Interface mutations in a minibinder against a ferric uptake regulator

The target is a ferric uptake regulator, a Fur family transcriptional regulator from Actinomycetota. The site is an arginine-rich helix with its neighbouring loops and strands. All structures and binding effects described here are predicted by computation, and none has been measured.

Target sequence: MTSEATIEEVGTLLRSRGARMTRARRAVLTVLARDGGHLGAEEILGRATVLDPSVHRATVYRTLDALADLGVVQHVHVRRTGTAYHLAHGGREHLHAECRGCGAVQDLPADLLDDVVEAVGHRAGFTVEPTHVALSGLCAACAAPAGGPGEPGGGAPGR

Starting 94-residue binder: GTIRLGGPNLTFELDSNGYLTITLKGFGQEFSATFDRARLSADDLERIASLFYRLKDVVDQLKLLPEDDPASEDLNEEFDRVHDAIMAFERRHQ

Co-folded model of the target and the binder:
Amino acid sequence: MTSEATIEEVGTLLRSRGARMTRARRAVLTVLARDGGHLGAEEILGRATVLDPSVHRATVYRTLDALADLGVVQHVHVRRTGTAYHLAHGGREHLHAECRGCGAVQDLPADLLDDVVEAVGHRAGFTVEPTHVALSGLCAACAAPAGGPGEPGGGAPGR
Amino acid sequence: GTIRLGGPNLTFELDSNGYLTITLKGFGQEFSATFDRARLSADDLERIASLFYRLKDVVDQLKLLPEDDPASEDLNEEFDRVHDAIMAFERRHQ
């Protein structure tokens, strides 16, 4: 999907929720649509200011907050990089898994946690917010045994 | 040993290594600066605290306005000015 098509789709979504596409919202959303990944607020600010030099630092932060409240943008707290932002795609919410080996962040379907969310709610009376859940582990490449044919199970030293 | 003072959105935290971190929360962000407490004079501490309290005041006023309200423009500029002053102060006291 092109960045222009994405911005049009988000504009339609904003209008359906009684909100509008302001200059600041367009600048921020354009940055997120072009990157496709996860960006911190300072990176978004730098790129948005190139697109629209009239956009202030406070405006970018307030816009990200407003877009997150509207469900157009998601954020995740990454332990080492702080808050990262991305567009909310048609599957709604995503889980974020960070690889301890290479640092890659993987988006996973949020419904993978459905049974966990229900069990926690039932057993502990706690409401899990999946967008505030970060998984930590190893991606397939980093989980693979480091050695040759003689290391079939991926022991700790060969990780 | 960590000593922590302040309210829910503005905190002063002195760790066991003698580093003071001042953190302001607003708009889903944390704005912070860290100093070796032993290298700050009383006037330095007063200055940086004053800047953070001013930044908090600007954040609190901006929260009363829609993010796209033209009335917020002077406050947006003040935010940037105070934020830049905090960052410059931190660099000078590294």
């Amino acid at each position: 999907m092109t960045s222009e098509a994405t911005i049009e789709e988000v504009g339609t979504l904003l209008r359906s929720r009684g909100a509008r596409m302001t200059r600041a919202r367009r600048a921020v959303l354009t940055v997120l649509a072009r990157d496709g990944g996860h960006l911190g607020a300072e990176e978004i600010l730098g790129r948005a200011t190139v697109l629209d030099p009239s956009v202030h630092r406070a405006t970018v932060y307030r816009t990200l907050d407003a877009l997150a409240d509207l469900g157009v943008v998601q954020h995740v707290h990454v332990r080492r990089t702080g808050t990262a932002y991305h567009l909310a795609h048609g599957g709604r919410e995503h889980l974020h898994a960070e690889c301890r080996g290479c640092g890659a962040v993987q988006d996973l379907p949020a419904d993978l946690l459905d049974d966990v969310v229900e069990a926690v709610g039932h057993r502990a009376g706690f409401t899990v917010e999946p967008t505030h859940v970060a998984l930590s582990g190893l991606c397939a490449a980093c989980a693979a045994p480091a050695g040759g044919p003689g290391e079939p199970g991926g022991g700790a030293p060969g990780r | 040993g960590t000593i922590r003072l302040g309210g829910p959105n503005l905190t002063f935290e002195l760790d066991s290594n003698g580093y003071l971190t001042i953190t302001l929360k607003g708009f889903g962000q944390e704005f912070s600066a860290t100093f070796d407490r032993a290298r700050l004079s009383a006037d330095d501490l007063e200055r940086i605290a004053s800047l953070f309290y001013r930044l908090k005041d600007v954040v609190d006023q901006l929260k009363l306005l829609p993010e796209d309200d033209p009335a917020s423009e002077d406050l947006n500029e003040e935010f940037d000015r105070v934020h830049d002053a905090i960052m410059a102060f931190e660099r000078r006291h590294q």

Residues belong to the binder unless marked as the target's. Initially, F27, Q29, F31 and F79 gather around target Y61, the end of helix 1 and the following loop hold target R62, and helix 2 runs past target H56 and R57. Each round mutates the template, the best design so far.

In round 1, D80S+H83M in helix 2 scores above the starting design. D80 hydrogen-bonds to target H56, whereas S80 has a backbone hydrogen bond with target R57. M83 lies against that arginine as the histidine did, and D84 gains a salt bridge to it. This closer hold may outweigh the loss of some contacts with target R62. Both mutations enter the template.

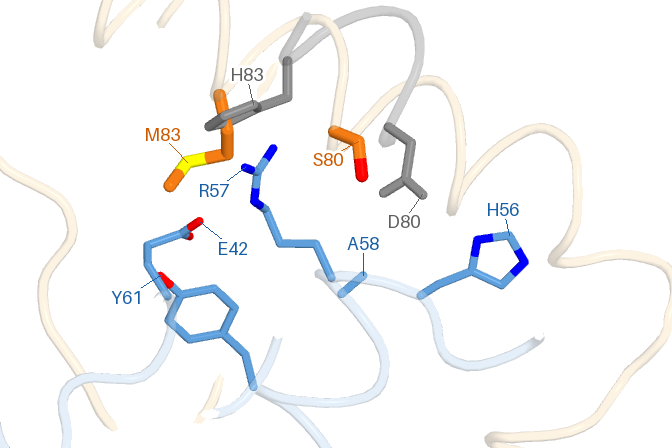
D80S+H83M near target H56, R57 and Y61, with old side chains gray, new ones orange and target residues blue. The close-ups each come from a single predicted structure, whose polar contacts are dashed; a bond that most other predictions lack is treated as absent in the text.

In round 2, F27Y+L62I+L65M+E77D is a far poorer predicted binder than the template. Y27 and M65 preserve the earlier contacts, and position 77 is peripheral. At the end of helix 1, I62 touches target R62 but lacks the backbone hydrogen bond of L62, one possible cause of the decline.

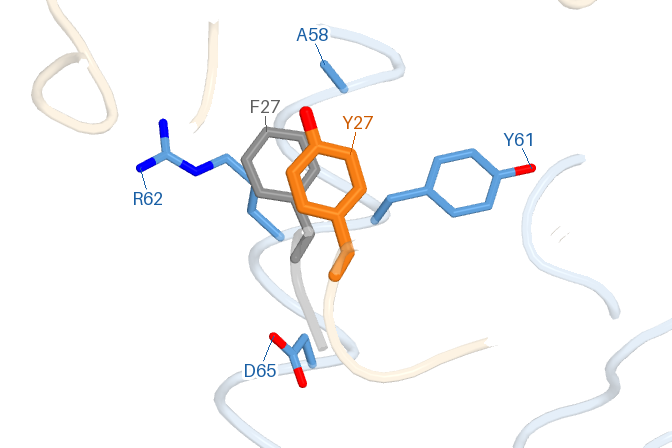
F27Y beside target Y61 and R62.

Round 3 tests Q29F+P66D+D68W+N76T, which scores far below the template. The variant cannot be placed reliably on the target. It removes the side chains behind a hydrogen bond from Q29 to target Y85, a salt bridge from D68 to target R20 and the contact of N76 with target H56, but their effects cannot be separated.

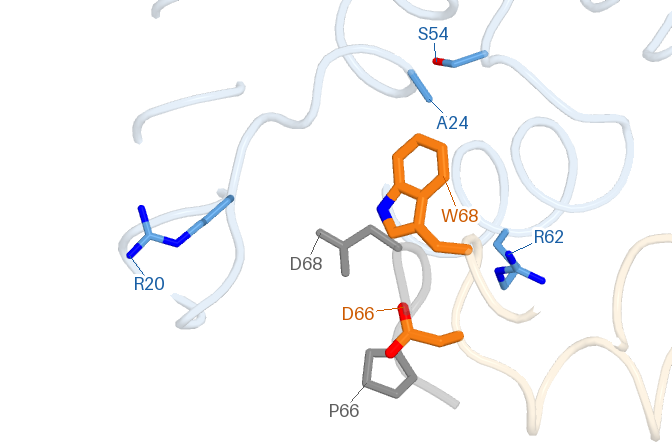
P66D+D68W with target R20, A24, S54 and R62.

In round 4, Q29S+E30R+E67I+M87F is superior by the score. On strand 4, S29 gives up the hydrogen bond to target Y85, while R30 newly reaches target H77. In the loop, I67 rests against target R62, replacing the glutamate's salt bridge to target R25 and hydrogen bond to target T63. In helix 2, F87 meets target E42, and S80 and M83 gain packing against target R57 and Y61, respectively. The added packing appears to repay the lost polar bonds, and all four mutations are carried forward.

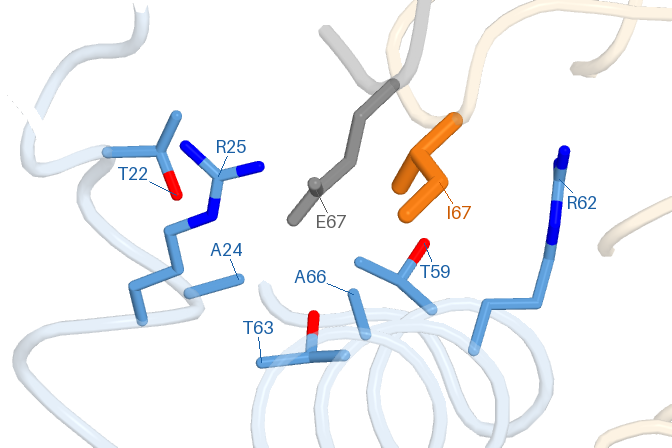
E67I among target R25, T59, R62 and T63.

In round 5, L5I+F31S scores below the new template. Position 5, on strand 1, has no stable target contact with either side chain. The likelier cause is on strand 4, where F31 leans on target Y61 and the small serine hardly reaches it.

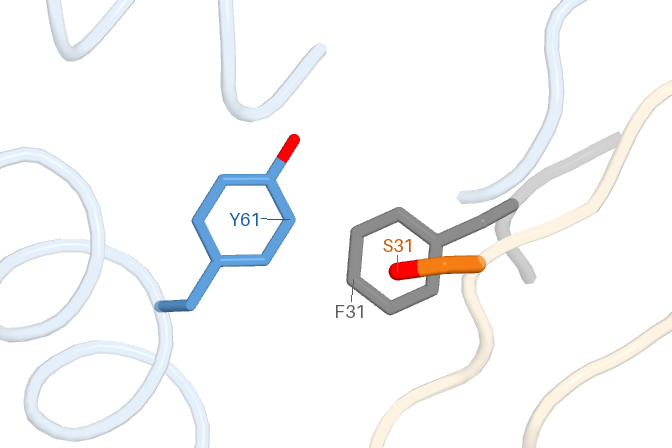
F31S next to target Y61.

Round 6 introduces D68E+F87A, which scores about level with the template. E68 hydrogen-bonds to target T22, which the shorter aspartate only grazes, while A87 loses target E42. The changes may cancel, or both may matter little. Neither is kept.

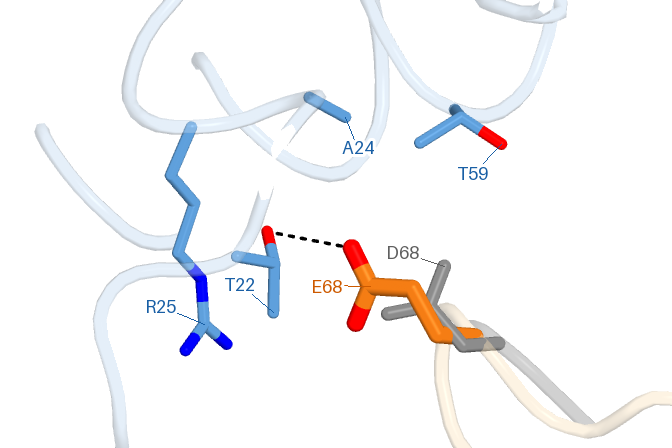
D68E near target T22, R25 and T59.

In round 7, F79R+F87M is far inferior by the score, and no dependable binding geometry emerges. In the template, F79 sits against target R57, A58 and Y61, where an arginine would bring positive charge to an already basic helix. Since earlier templates accommodate M87, F79R is the probable cause.

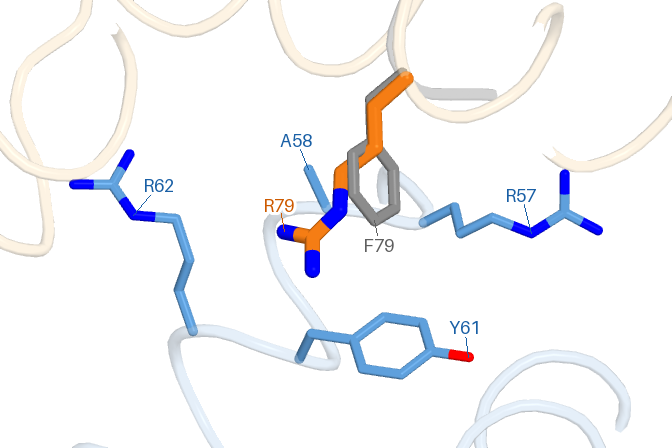
F79R, overlaid on the template pose, with target R57, A58, Y61 and R62.

The round 8 variant, I67W+S80D, scores far below the template. W67 spreads beyond target R62 to target T22, R25 and T59, and D80 adds a hydrogen bond to target H56 and a salt bridge to target R57. Although M83 loses target Y61, the generally richer contacts do not explain so large a drop.

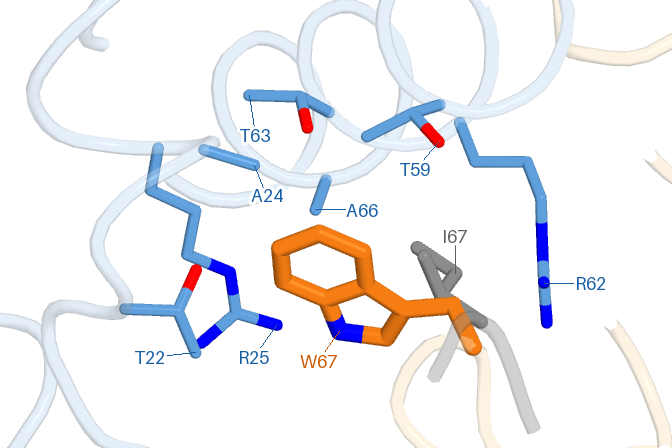
I67W among target T22, R25, T59 and R62.

In round 9, G28N+N76A gives a much poorer predicted binder. Unlike the glycine, N28 hydrogen-bonds to target D65, D69 and H75. Helix 2, however, loses contacts: positions 73 and 76 release target H56, and the packing of S80 on target R57 and of M83 on target Y61 disappears. New bonds from the loop apparently cannot compensate.

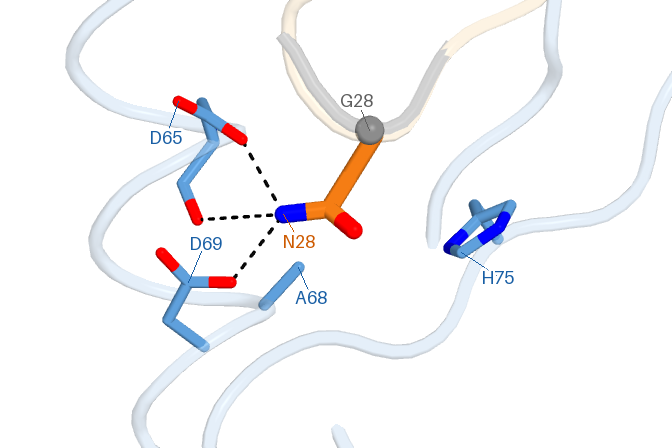
G28N near target D65, D69 and H75, with the template overlaid on the new pose.

Round 10 tests R30E+S80D, which is inferior to the template by the score. E30 loses the arginine's contact with target H77, and D80 exchanges the serine's packing on target R57 for a salt bridge. As in rounds 1 and 8, the design with S80 comes out ahead. Stripping water from a carboxylate may cost more here than its bonds return, although position 80 never changes alone.

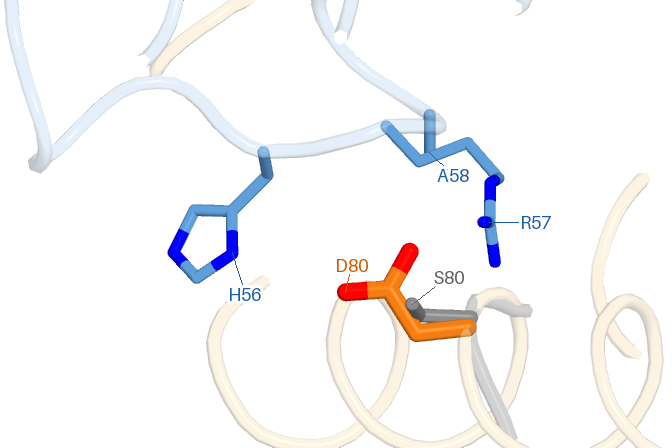
S80D beside target H56, R57 and A58.

In round 11, I67G+E73S+S80W+M83Q scores far below the template, and its placement is uncertain. The mutations remove the isoleucine lying on target R62, the glutamate bonded to target H56 and the methionine spanning target R57 and Y61. Tryptophan may also be too bulky for the serine's place beside target R57.

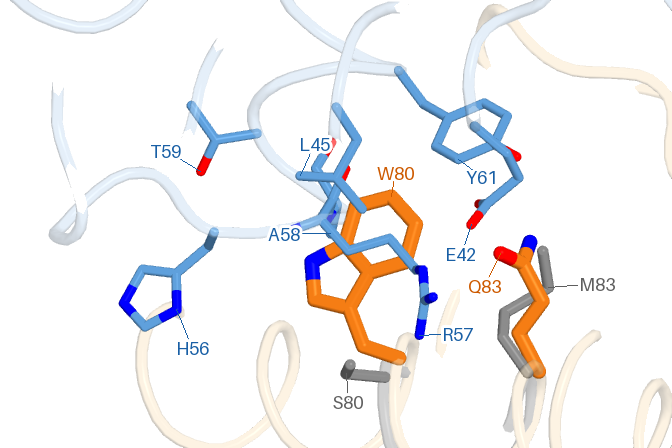
S80W+M83Q, overlaid on the template pose, with target H56, R57 and Y61.

In round 12, F27V+S29D+L62M+D68P is a poorer predicted binder. The binder shifts, with V27 retaining target Y61 but not target R62, and D29 bonding to target H75 while approaching the like charges of target D65 and D69. G28 gains backbone hydrogen bonds, but F31 leaves target Y61, positions 62 and 65 lose their bonds to target R62, and E73 releases target H56. Both repulsion and the lost contacts may contribute.

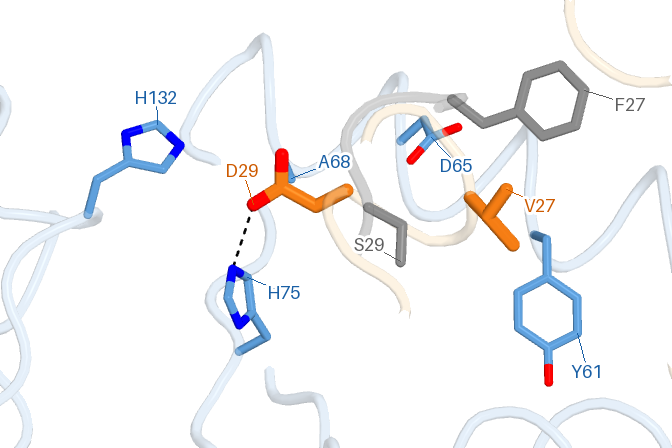
F27V+S29D near target Y61, D65 and H75, with the template overlaid on the new pose.

Round 13 introduces F27W+I67L, which leaves the score essentially unchanged. W27 keeps the phenylalanine's contacts and adds target A58 and D65, and L67 adds target T59, while S80 and M83 lose some packing. A larger ring and a similar aliphatic residue thus seem tolerated together, but they are not adopted.

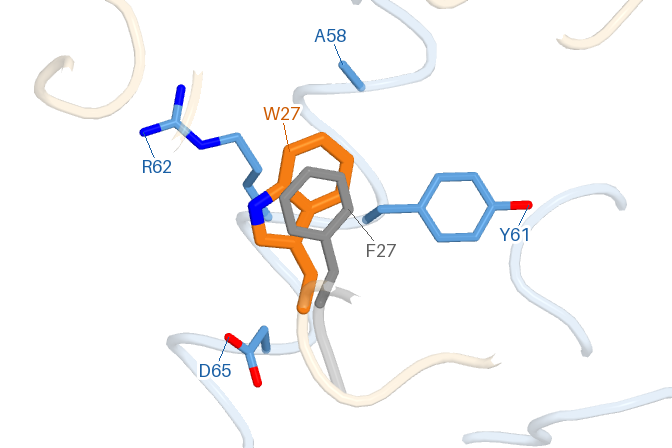
F27W against target A58, Y61, R62 and D65.

In round 14, E73A+F79K+M83Q+D84Y is far inferior by the score and has no trustworthy pose. Helix 2 gives up the acidic side chains that bond to target H56 and R57, and its hydrophobic pair against target R57 and Y61 turns polar. The positive charge at position 79 recalls round 7, though any of these changes could contribute.

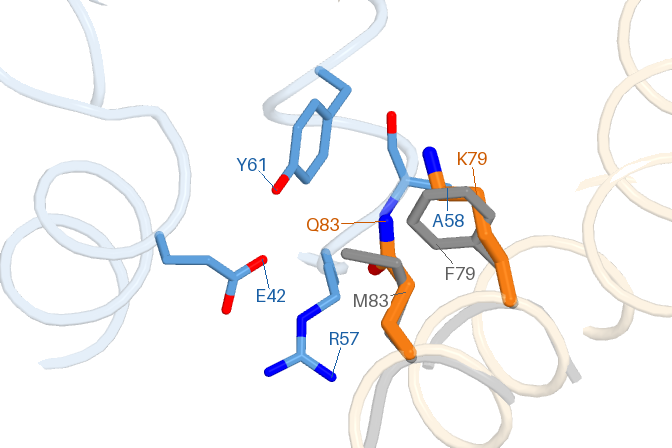
F79K+M83Q, overlaid on the template pose, with target R57, A58 and Y61.

The round 15 variant, L65D+N76S, is a far poorer predicted binder. D65 keeps the leucine's backbone hydrogen bond to target R62 and the loop gains other contacts, but L62 loses its bond to that arginine. As in round 9, a shorter residue at position 76 accompanies the loss of target H56 by positions 73 and 76 and of target Y61 by M83, suggesting that N76 helps seat helix 2.

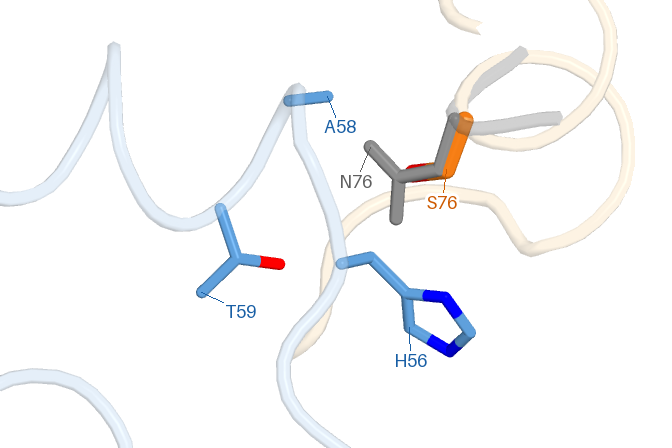
N76S near target H56, A58 and T59.

In round 16, G28L+L62N+F79E+D84N scores far below the template. The binder moves, with L28 settling against target D65, H75 and Y85 as F27, L65 and I67 lose their contacts with target R62. N62 touches that arginine without the former backbone bond, and N84 reduces the salt bridge with target R57 to a hydrogen bond. E79 retains only target A58, so even a charge complementary to the helix seems a poor substitute for the ring.

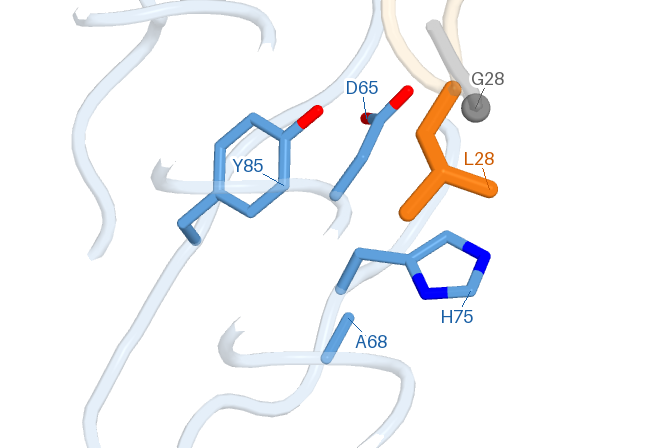
G28L beside target D65, H75 and Y85.

In round 17, L62P+N76Y+D84N+F87K is a much poorer predicted binder, with no well-defined position on the target. Proline may distort helix 1 where its backbone bonds to target R62, and tyrosine may crowd target H56. The charge paired with target R57 and the ring against target E42 are also removed, so no single cause can be assigned.

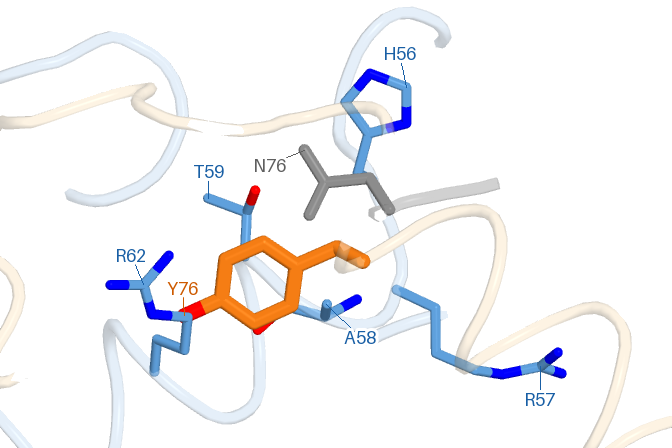
N76Y, overlaid on the template pose, with target H56, A58 and T59.

The best design is the round 4 template, Q29S+E30R+E67I+D80S+H83M+M87F relative to the start. It scores far above the starting design, and its interface is predicted with confidence.

Final sequence: GTIRLGGPNLTFELDSNGYLTITLKGFGSRFSATFDRARLSADDLERIASLFYRLKDVVDQLKLLPIDDPASEDLNEEFSRVMDAIFAFERRHQ

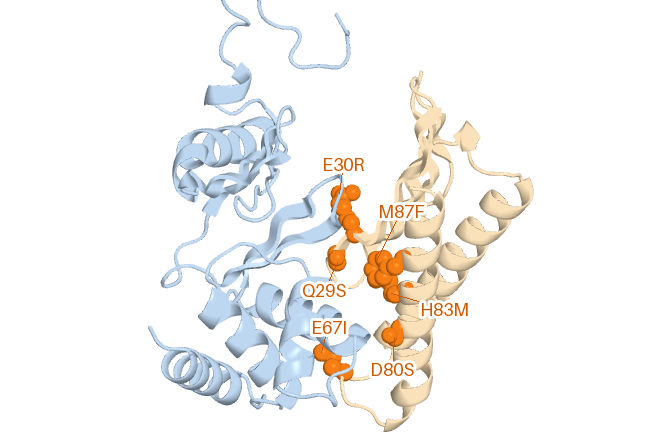
The final complex, with the target pale blue, the binder pale orange and side chains that differ from the start as orange spheres.

The predictions favor a binder that surrounds target Y61 with hydrophobic side chains: an aromatic residue at position 27, phenylalanines at 31 and 79, and methionine at 83. For target R62, they favor backbone hydrogen bonds from L62 and L65, with isoleucine or leucine at 67. Along helix 2, they favor E73 and N76 against target H56, and a small, neutral S80 with an acidic D84 at target R57. R30 and F87 extend the interface to target H77 and E42, although F87 appears replaceable. Because mutations come in groups, each preference is an inference. The predictions disfavor a charge at position 79, serine at 31, aspartate at 80, replacement of L62 or N76, and new peripheral contacts gained at the expense of those with target H56, R57, Y61 and R62.